User: The target is the SHOCT domain-containing protein from Bifidobacterium fermentum, possibly one domain of it.

Target sequence: MKRSVREDVVDALKPHKVNWSNKQTLLNLSESLSSNETVTALEYVRCHKDGGYLSLSNQRILFTGMAISISLSAMRISIPISTITSVDIRGRLLRSLYISTAGQSYEFTSLSESFAQCIVNAVSEHVPQTSSGPIDSADRLLKLKQLLDAGVLTQGEYEAKASVLKSAL

Starting minibinder: SSEIDRFIENLLEDVELFRLVRRAQGKSKIPESFRDRLREAAAYAIKNARTPRSRRLLREALRIYREVMSQ

Predicted starting complex, target first:
């Protein structure tokens, strides 16, 4: 069976006009994806000292590192979107993305604004829009504000969603 | 450190990474979208590095920047 880079990964690379001399990272990314998983965006970024591809799929955020140093194996990070409790974008031009789950925090650097926005939008789509008790509504209002401050939501989107939650207080 | 110093340190780490990739793999191309971000970042740093410390950091970053961007 011949190894190949998945078509969804190839399509996600087109906006970056990438001509890589080393396909191994893209092959590793392709092989890590499930058959029902689709990568919709990806970008070359940094995780601490390691370069690699940060990918957004319909299921998770995946960092596939390039093995540059002979002393290090390629780093891999998999963050199911459903496990993400917060996301924060900081900086300018070379954006930093901070992702938290219940037990871990992750930092990725040197993202474009548009890709960082794609990541944070995907997280916001997993925020439940239920009106339950006042405490739950207050928690969701706080998350909406964080998403506005992170640049995920426009002011108009924020106001529309917040008005629904405020009525449940 | 100042916000501009942290920005320049991040720029320096990016260009050092691409220099390392180039040396390790013979010839490597920076993705065009990332090259665009580096150009904007370098321009921003040049405009905003005002203290002697910021300018020293910038000088080192730009030296490596020119090496990796000159393909």
């Amino acid at each position: 069976m011949k190894r190949s880079v998945r078509e969804d990964v190839v399509d996600a690379l087109k906006p970056h006009k990438v001509n890589w001399s080393n396909k191994q990272t893209l092959l590793n990314l392709s092989e890590s994806l499930s058959s029902n998983e689709t990568v919709t965006a990806l970008e070359y970024v940094r995780c601490h000292k390691d370069g690699g591809y940060l990918s957004l799929s319909n299921q998770r955020i995946l960092f596939t590192g390039m093995a540059i140093s002979i002393s290090l194996s390629a780093m891999r990070i998999s963050i199911p979107i459903s496990t993400i409790t917060s996301v924060d974008i900081r900086g300018r031009l070379l954006r930093s993305l901070y992702i938290s789950t219940a037990g871990q925090s992750y930092e990725f650097t040197s993202l474009s604004e548009s890709f960082a926005q794609c990541i944070v939008n995907a997280v916001s789509e997993h925020v439940p829009q239920t009106s339950s008790g006042p405490i739950d509504s207050a928690d969701r209002l706080l998350k909406l504000k964080q998403l506005l401050d992170a640049g995920v939501l426009t002011q108009g989107e924020y106001e529309a969603k917040a008005s629904v939650l405020k009525s449940a207080l | 450190s100042s916000e501009i110093d942290r920005f320049i340190e991040n720029l320096l780490e990016d260009v050092e990474l691409f220099r390392l990739v180039r040396r390790a793999q013979g010839k490597s191309k920076i993705p065009e979208s990332f090259r665009d971000r580096l150009r904007e970042a370098a321009a921003y740093a040049i405009k905003n590095a005002r203290t002697p410390r910021s300018r020293r950091l910038l000088r080192e970053a730009l030296r490596i920047y020119r090496e990796v961007m000159s393909q």

Expert: All structures, and all verdicts on whether binding rises, falls or holds, are computed rather than measured.

User: Binder A41, in helix 2, rests against target L94. Does A41->M weaken predicted binding?

Expert: Yes, greatly. No reliable pose emerges, so the new contacts are unknown. There may be room here only for a small side chain.

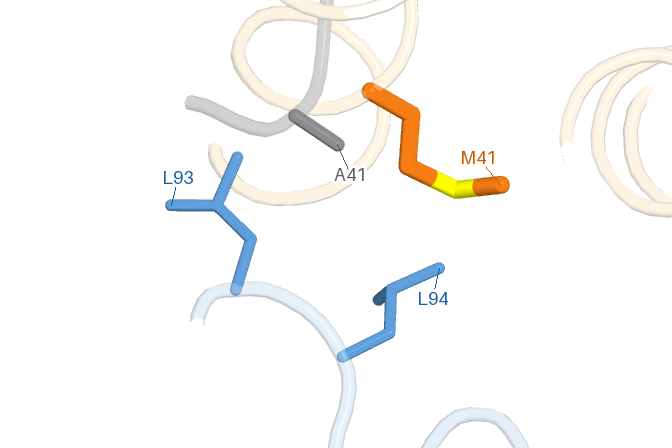
A41->M beside target L93 and L94, with the old side chain gray, the new one orange and target residues blue. In every panel, a dashed line is a polar contact in that particular model; the text follows the consensus of the predictions, so the two can differ.

User: Binder E13, in helix 1, forms a salt bridge with target R46. Is E13->Q expected to make binding less effective?

Expert: No, more effective, and this variant becomes the parent. Glutamine lies against target R46 and hydrogen-bonds to it. Shedding a negative charge beside binder D14, which already pairs with that arginine, may help.

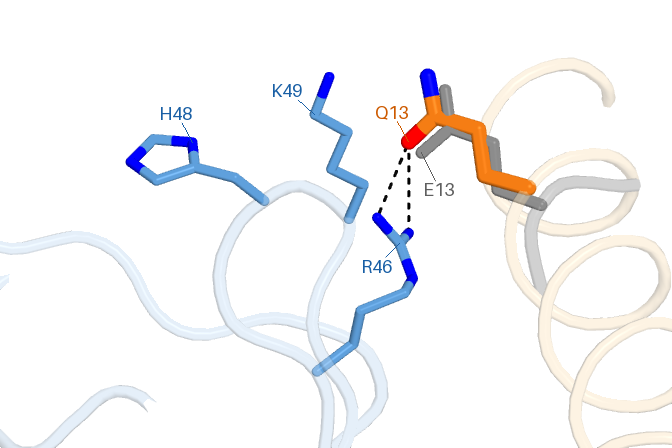
E13->Q with target R46, H48 and K49.

User: The binder's Y44, in helix 2, contacts target R92 and L93. How does Y44->Q compare with the parent in predicted affinity?

Expert: It falls far short, with no dependable pose. Glutamine probably cannot replace the ring's broad packing surface.

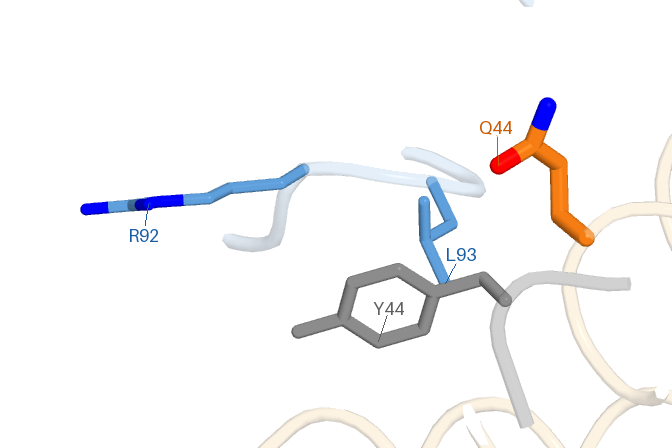
Binder Y44->Q with target R92 and L93.

User: Binder F7, in helix 1, also touches target R92 and L93. Does F7->L weaken modelled binding?

Expert: No, it strengthens it and is carried forward. Leucine meets target L93 and L94, binder N10 and L38 reach target L94, and binder E3 gains a salt bridge to target R92. Contacts with target V18 and L111 are lost. The smaller side chain may let the helices settle around this loop.

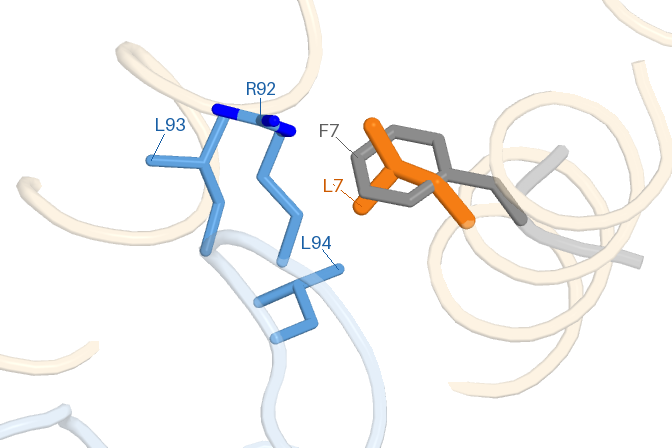
F7->L with target R92, L93 and L94.

User: Binder D14, in helix 1, has a salt bridge to target R46 and a hydrogen bond to target S110. Is D14->P predicted to bind less effectively?

Expert: Yes, far less, and the binder cannot be placed with confidence. Proline's side chain can make neither bond and probably distorts the helix.

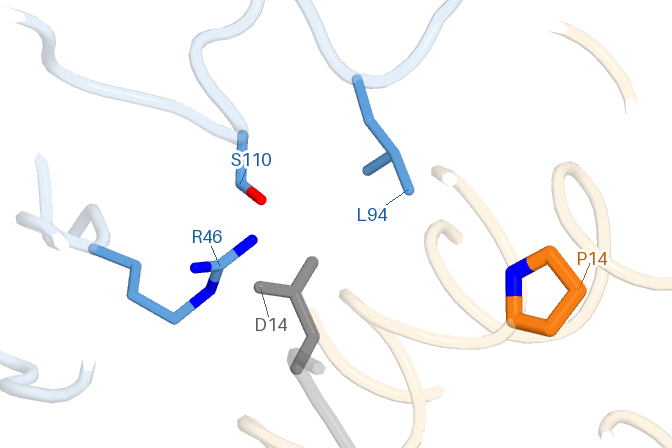
D14->P laid onto the parent's pose, with target R46, L94 and S110.

User: Binder L11, in helix 1, only grazes target L94. How does the computed affinity of L11->H compare?

Expert: It is far below the parent's, and no clear pose forms. Leucine may support the binder's own hydrophobic core, where histidine would fit poorly.

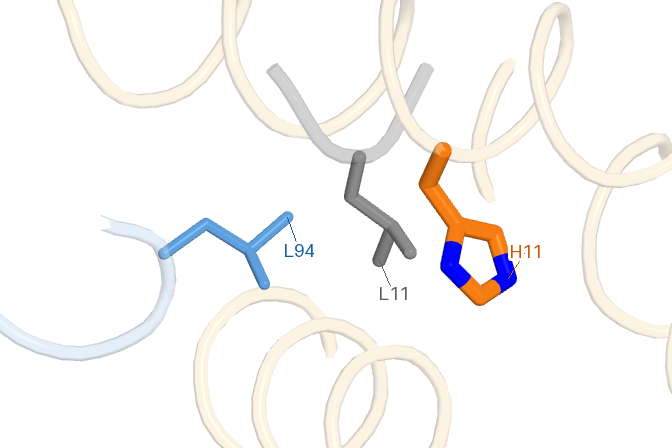
L11->H with target L94.

User: Binder Q25, in helix 1, touches target I68 and hydrogen-bonds to the backbone of target A67. Does Q25->E weaken predicted binding?

Expert: No, it is about unchanged, and the parent stays. Glutamate just brushes target A67, and binder L38 and E40 lose their contacts with target L94 and L93. The glutamine's interactions seem dispensable.

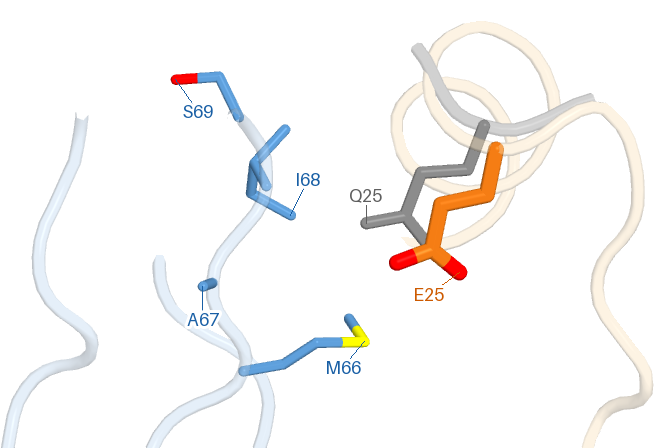
Q25->E with target M66, A67, I68 and S69.

User: Is replacing that same glutamine through Q25->F expected to make binding less effective?

Expert: No, about equally effective, so Q25 stays. Phenylalanine contacts target I68 without the hydrogen bond, again suggesting a tolerant position.

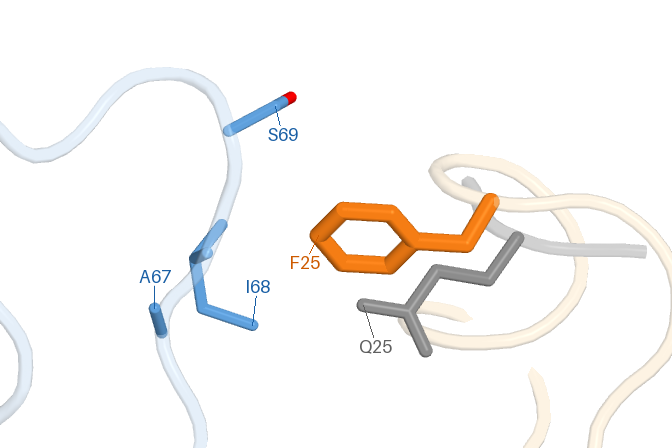
Q25->F with target A67, I68 and S69.

User: Binder L38, in helix 2, leans on target L94. How does L38->M compare in modelled affinity?

Expert: It closely matches the parent and is not kept. Methionine only skims target L94, and binder E40 leaves target L93, so these contacts probably contribute little.

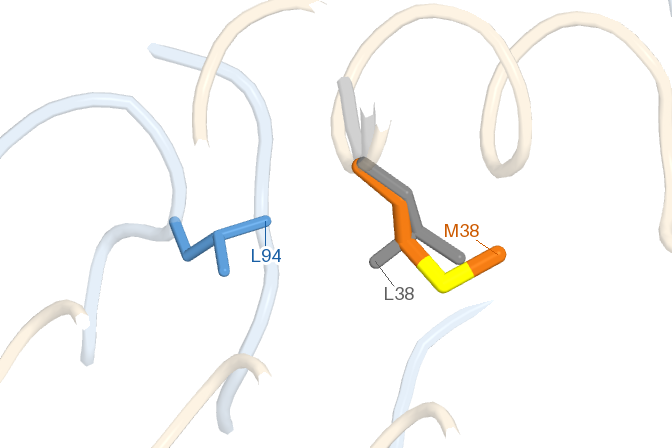
L38->M with target L94.

User: Binder Q13 lies against target R46 and hydrogen-bonds to it. Does Q13->K weaken computed binding?

Expert: No, it holds about level, and Q13 stays. Lysine keeps the packing without the bond. The earlier gain may therefore have come from removing glutamate's charge.

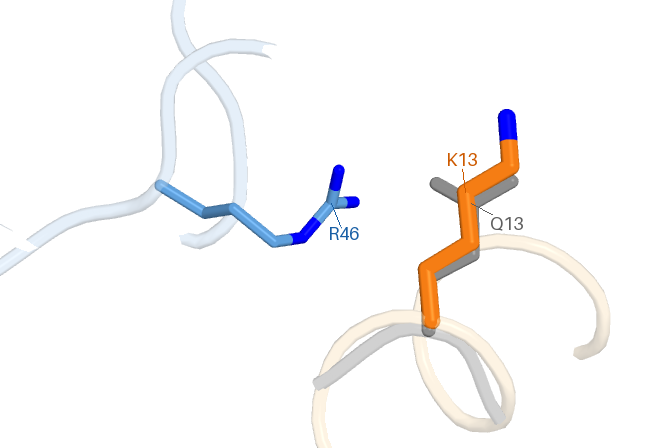
Q13->K with target R46.

User: Binder L20, in helix 1, contacts target I68. Is L20->R predicted to bind less effectively?

Expert: No, more effectively, making it the new parent. Arginine hydrogen-bonds to the backbone of target K49. That long polar reach apparently outweighs losing binder Q13's hydrogen bond and the target contacts of binder L38 and E40.

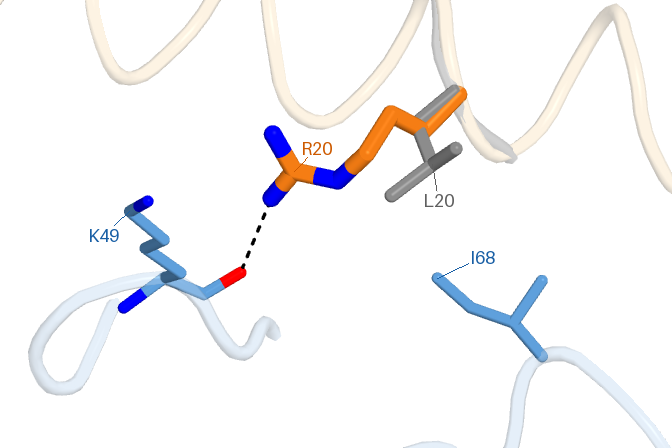
L20->R with target K49 and I68.

User: Binder F34, in helix 2, sits against target Y44, V45 and S110. How does F34->W compare in expected affinity?

Expert: It falls short of the parent. Tryptophan keeps those contacts and adds target R46, with further packing appearing elsewhere. However, binder R37 loses its salt bridge to target E43 and its hydrogen bond to the target's Y44 backbone. The larger ring probably displaces that arginine.

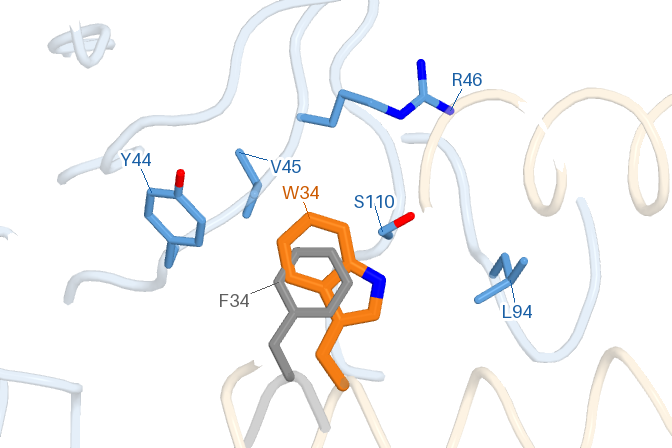
F34->W with target Y44, V45, R46, L94 and S110.

User: Binder E32, in helix 2, hardly reaches target K17. Does E32->N weaken predicted binding?

Expert: No, it is essentially unchanged, so E32 stays. Asparagine contacts target K17 and N19, hydrogen-bonding to the latter. Binder Q25 loses its backbone hydrogen bond, which in this parent goes to target I68. These contacts may all be peripheral.

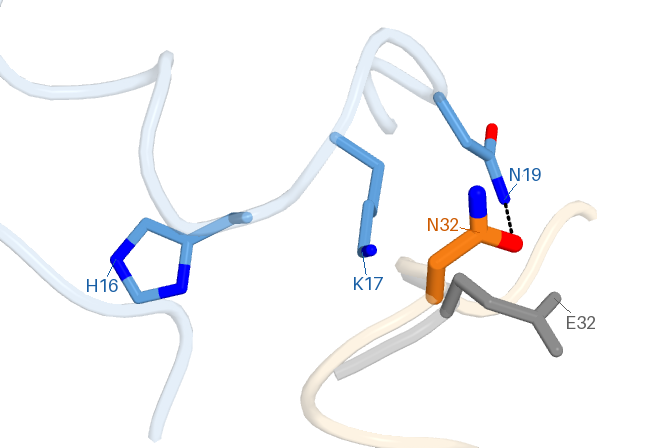
E32->N with target H16, K17 and N19.

User: Binder L7 nestles against target L93 and L94. Does L7->R make modelled binding less effective?

Expert: Yes, far less, leaving no trustworthy pose. A charged group probably suits the two leucines poorly and may be repelled by target R92.

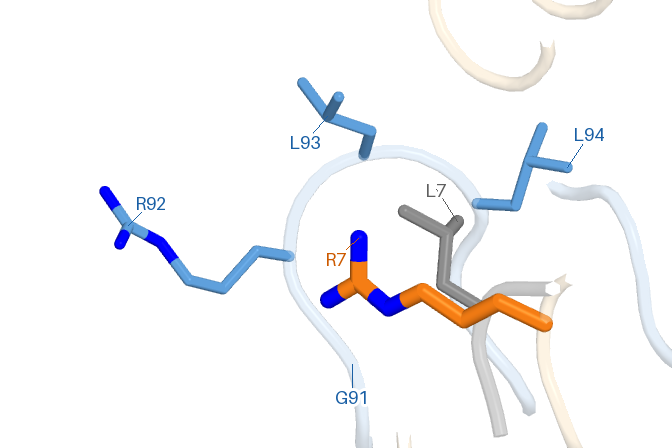
L7->R with target G91, R92, L93 and L94.

User: Back at binder L11, with its faint contact to target L94, how does L11->Q compare in predicted affinity?

Expert: It falls far below the parent. Glutamine makes no lasting target contact, while binder L7 loses target L93 and binder N10 loses target L94. As with histidine, a polar side chain may unsettle the core that positions helix 1.

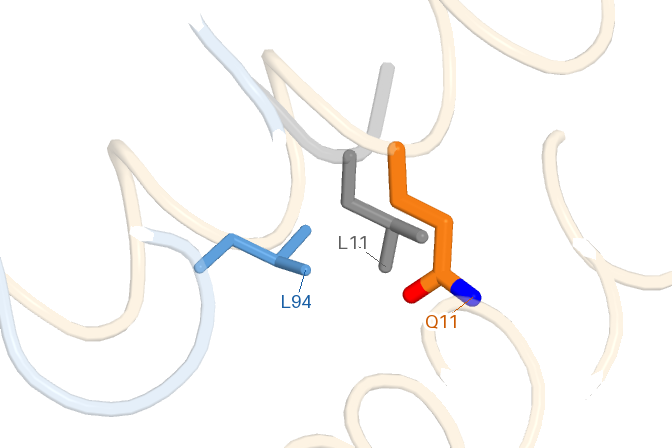
L11->Q with target L94.

User: Binder D14 bonds to target R46 and S110. Does D14->L weaken computed binding?

Expert: Yes, greatly. Leucine touches target L94 and S110 but forms neither polar bond, and gains elsewhere do not compensate. Since leucine suits helices, the aspartate's own bonds appear to matter, beyond any distortion from proline.

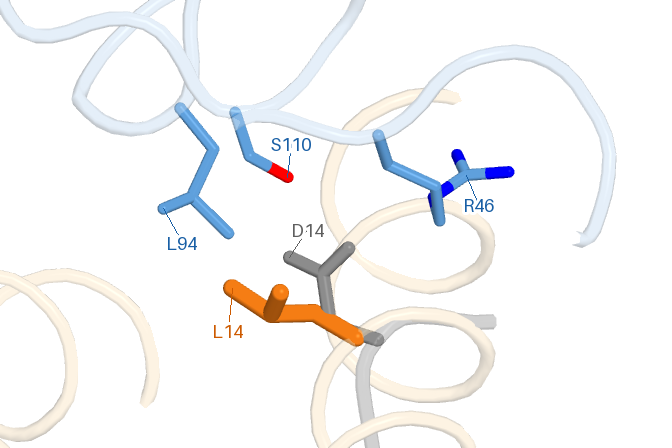
D14->L with target R46, L94 and S110.

User: Binder P31, in the loop between helices 1 and 2, rests on target Y44. Is P31->F expected to bind less effectively?

Expert: Yes, far less. Phenylalanine reaches target V18, Y44 and Y53, so the contacts do not explain the drop. Proline's rigidity may shape the binder's loop.

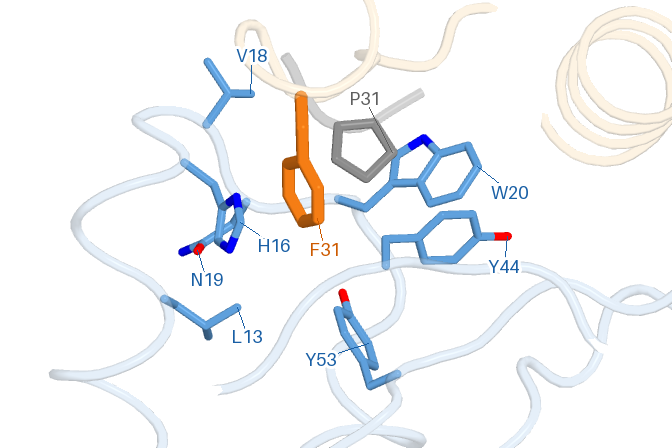
P31->F amid target residues including V18, W20, Y44 and Y53.

User: Binder E3, in helix 1, lies along target R92 and forms a salt bridge with it. How does E3->F compare in modelled affinity?

Expert: It trails the parent. Phenylalanine contacts target G91 and R92, but the salt bridge goes, as does binder Y44's packing against that arginine. Charge pairing seems more useful here than a ring.

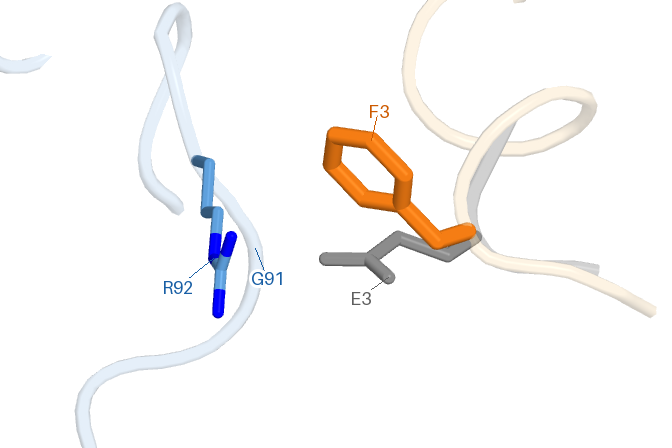
E3->F with target G91 and R92.

User: Binder L17, in helix 1, fits against target R46, D50 and G51. Does L17->N weaken predicted binding?

Expert: Yes, it does. Asparagine only brushes those residues and target Y44 and K49. The polar side chain probably fills this space less well.

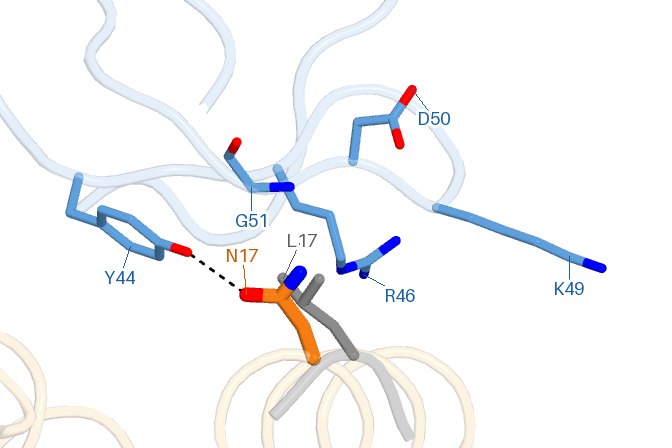
L17->N with target Y44, R46, K49, D50 and G51.

User: Which design is best overall?

Expert: The one carrying F7->L, E13->Q and L20->R. It is predicted to bind far better than the start, and its interface is modelled with confidence.

Final sequence: SSEIDRLIENLLQDVELFRRVRRAQGKSKIPESFRDRLREAAAYAIKNARTPRSRRLLREALRIYREVMSQ

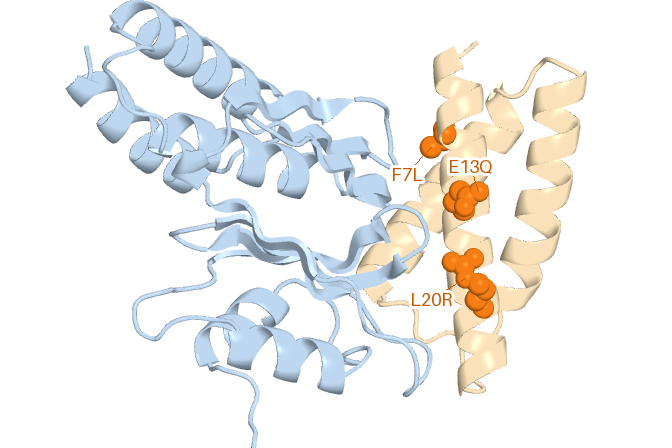
The whole final complex, with the target pale blue, the binder pale orange and side chains that differ from the start as orange spheres.

User: What does this target want from a binder?

Expert: Along the target's strands, the predictions favor binder D14 bonding to target R46 and S110, with hydrophobic binder L17 and F34 alongside. Binder R37 pairing with target E43 also looks valuable, though no variant tests it directly.

At the target's R92 to L94 loop, they favor an acidic residue at binder position 3, leucine at 7, a small side chain at 41 and tyrosine at 44. Elsewhere on the binder, they prefer glutamine or lysine at 13, and arginine at 20 to reach the target's K49 backbone. Binder positions 25, 32 and 38 tolerate the substitutions tried.

They disfavor extra bulk at binder positions 34 and 41, polar or charged replacements at 7, 11 and 17, and the loss of binder D14, P31 or Y44. Added contacts alone do not ensure better predicted binding, especially when they cost a well-placed salt bridge or a residue that may hold the binder in shape.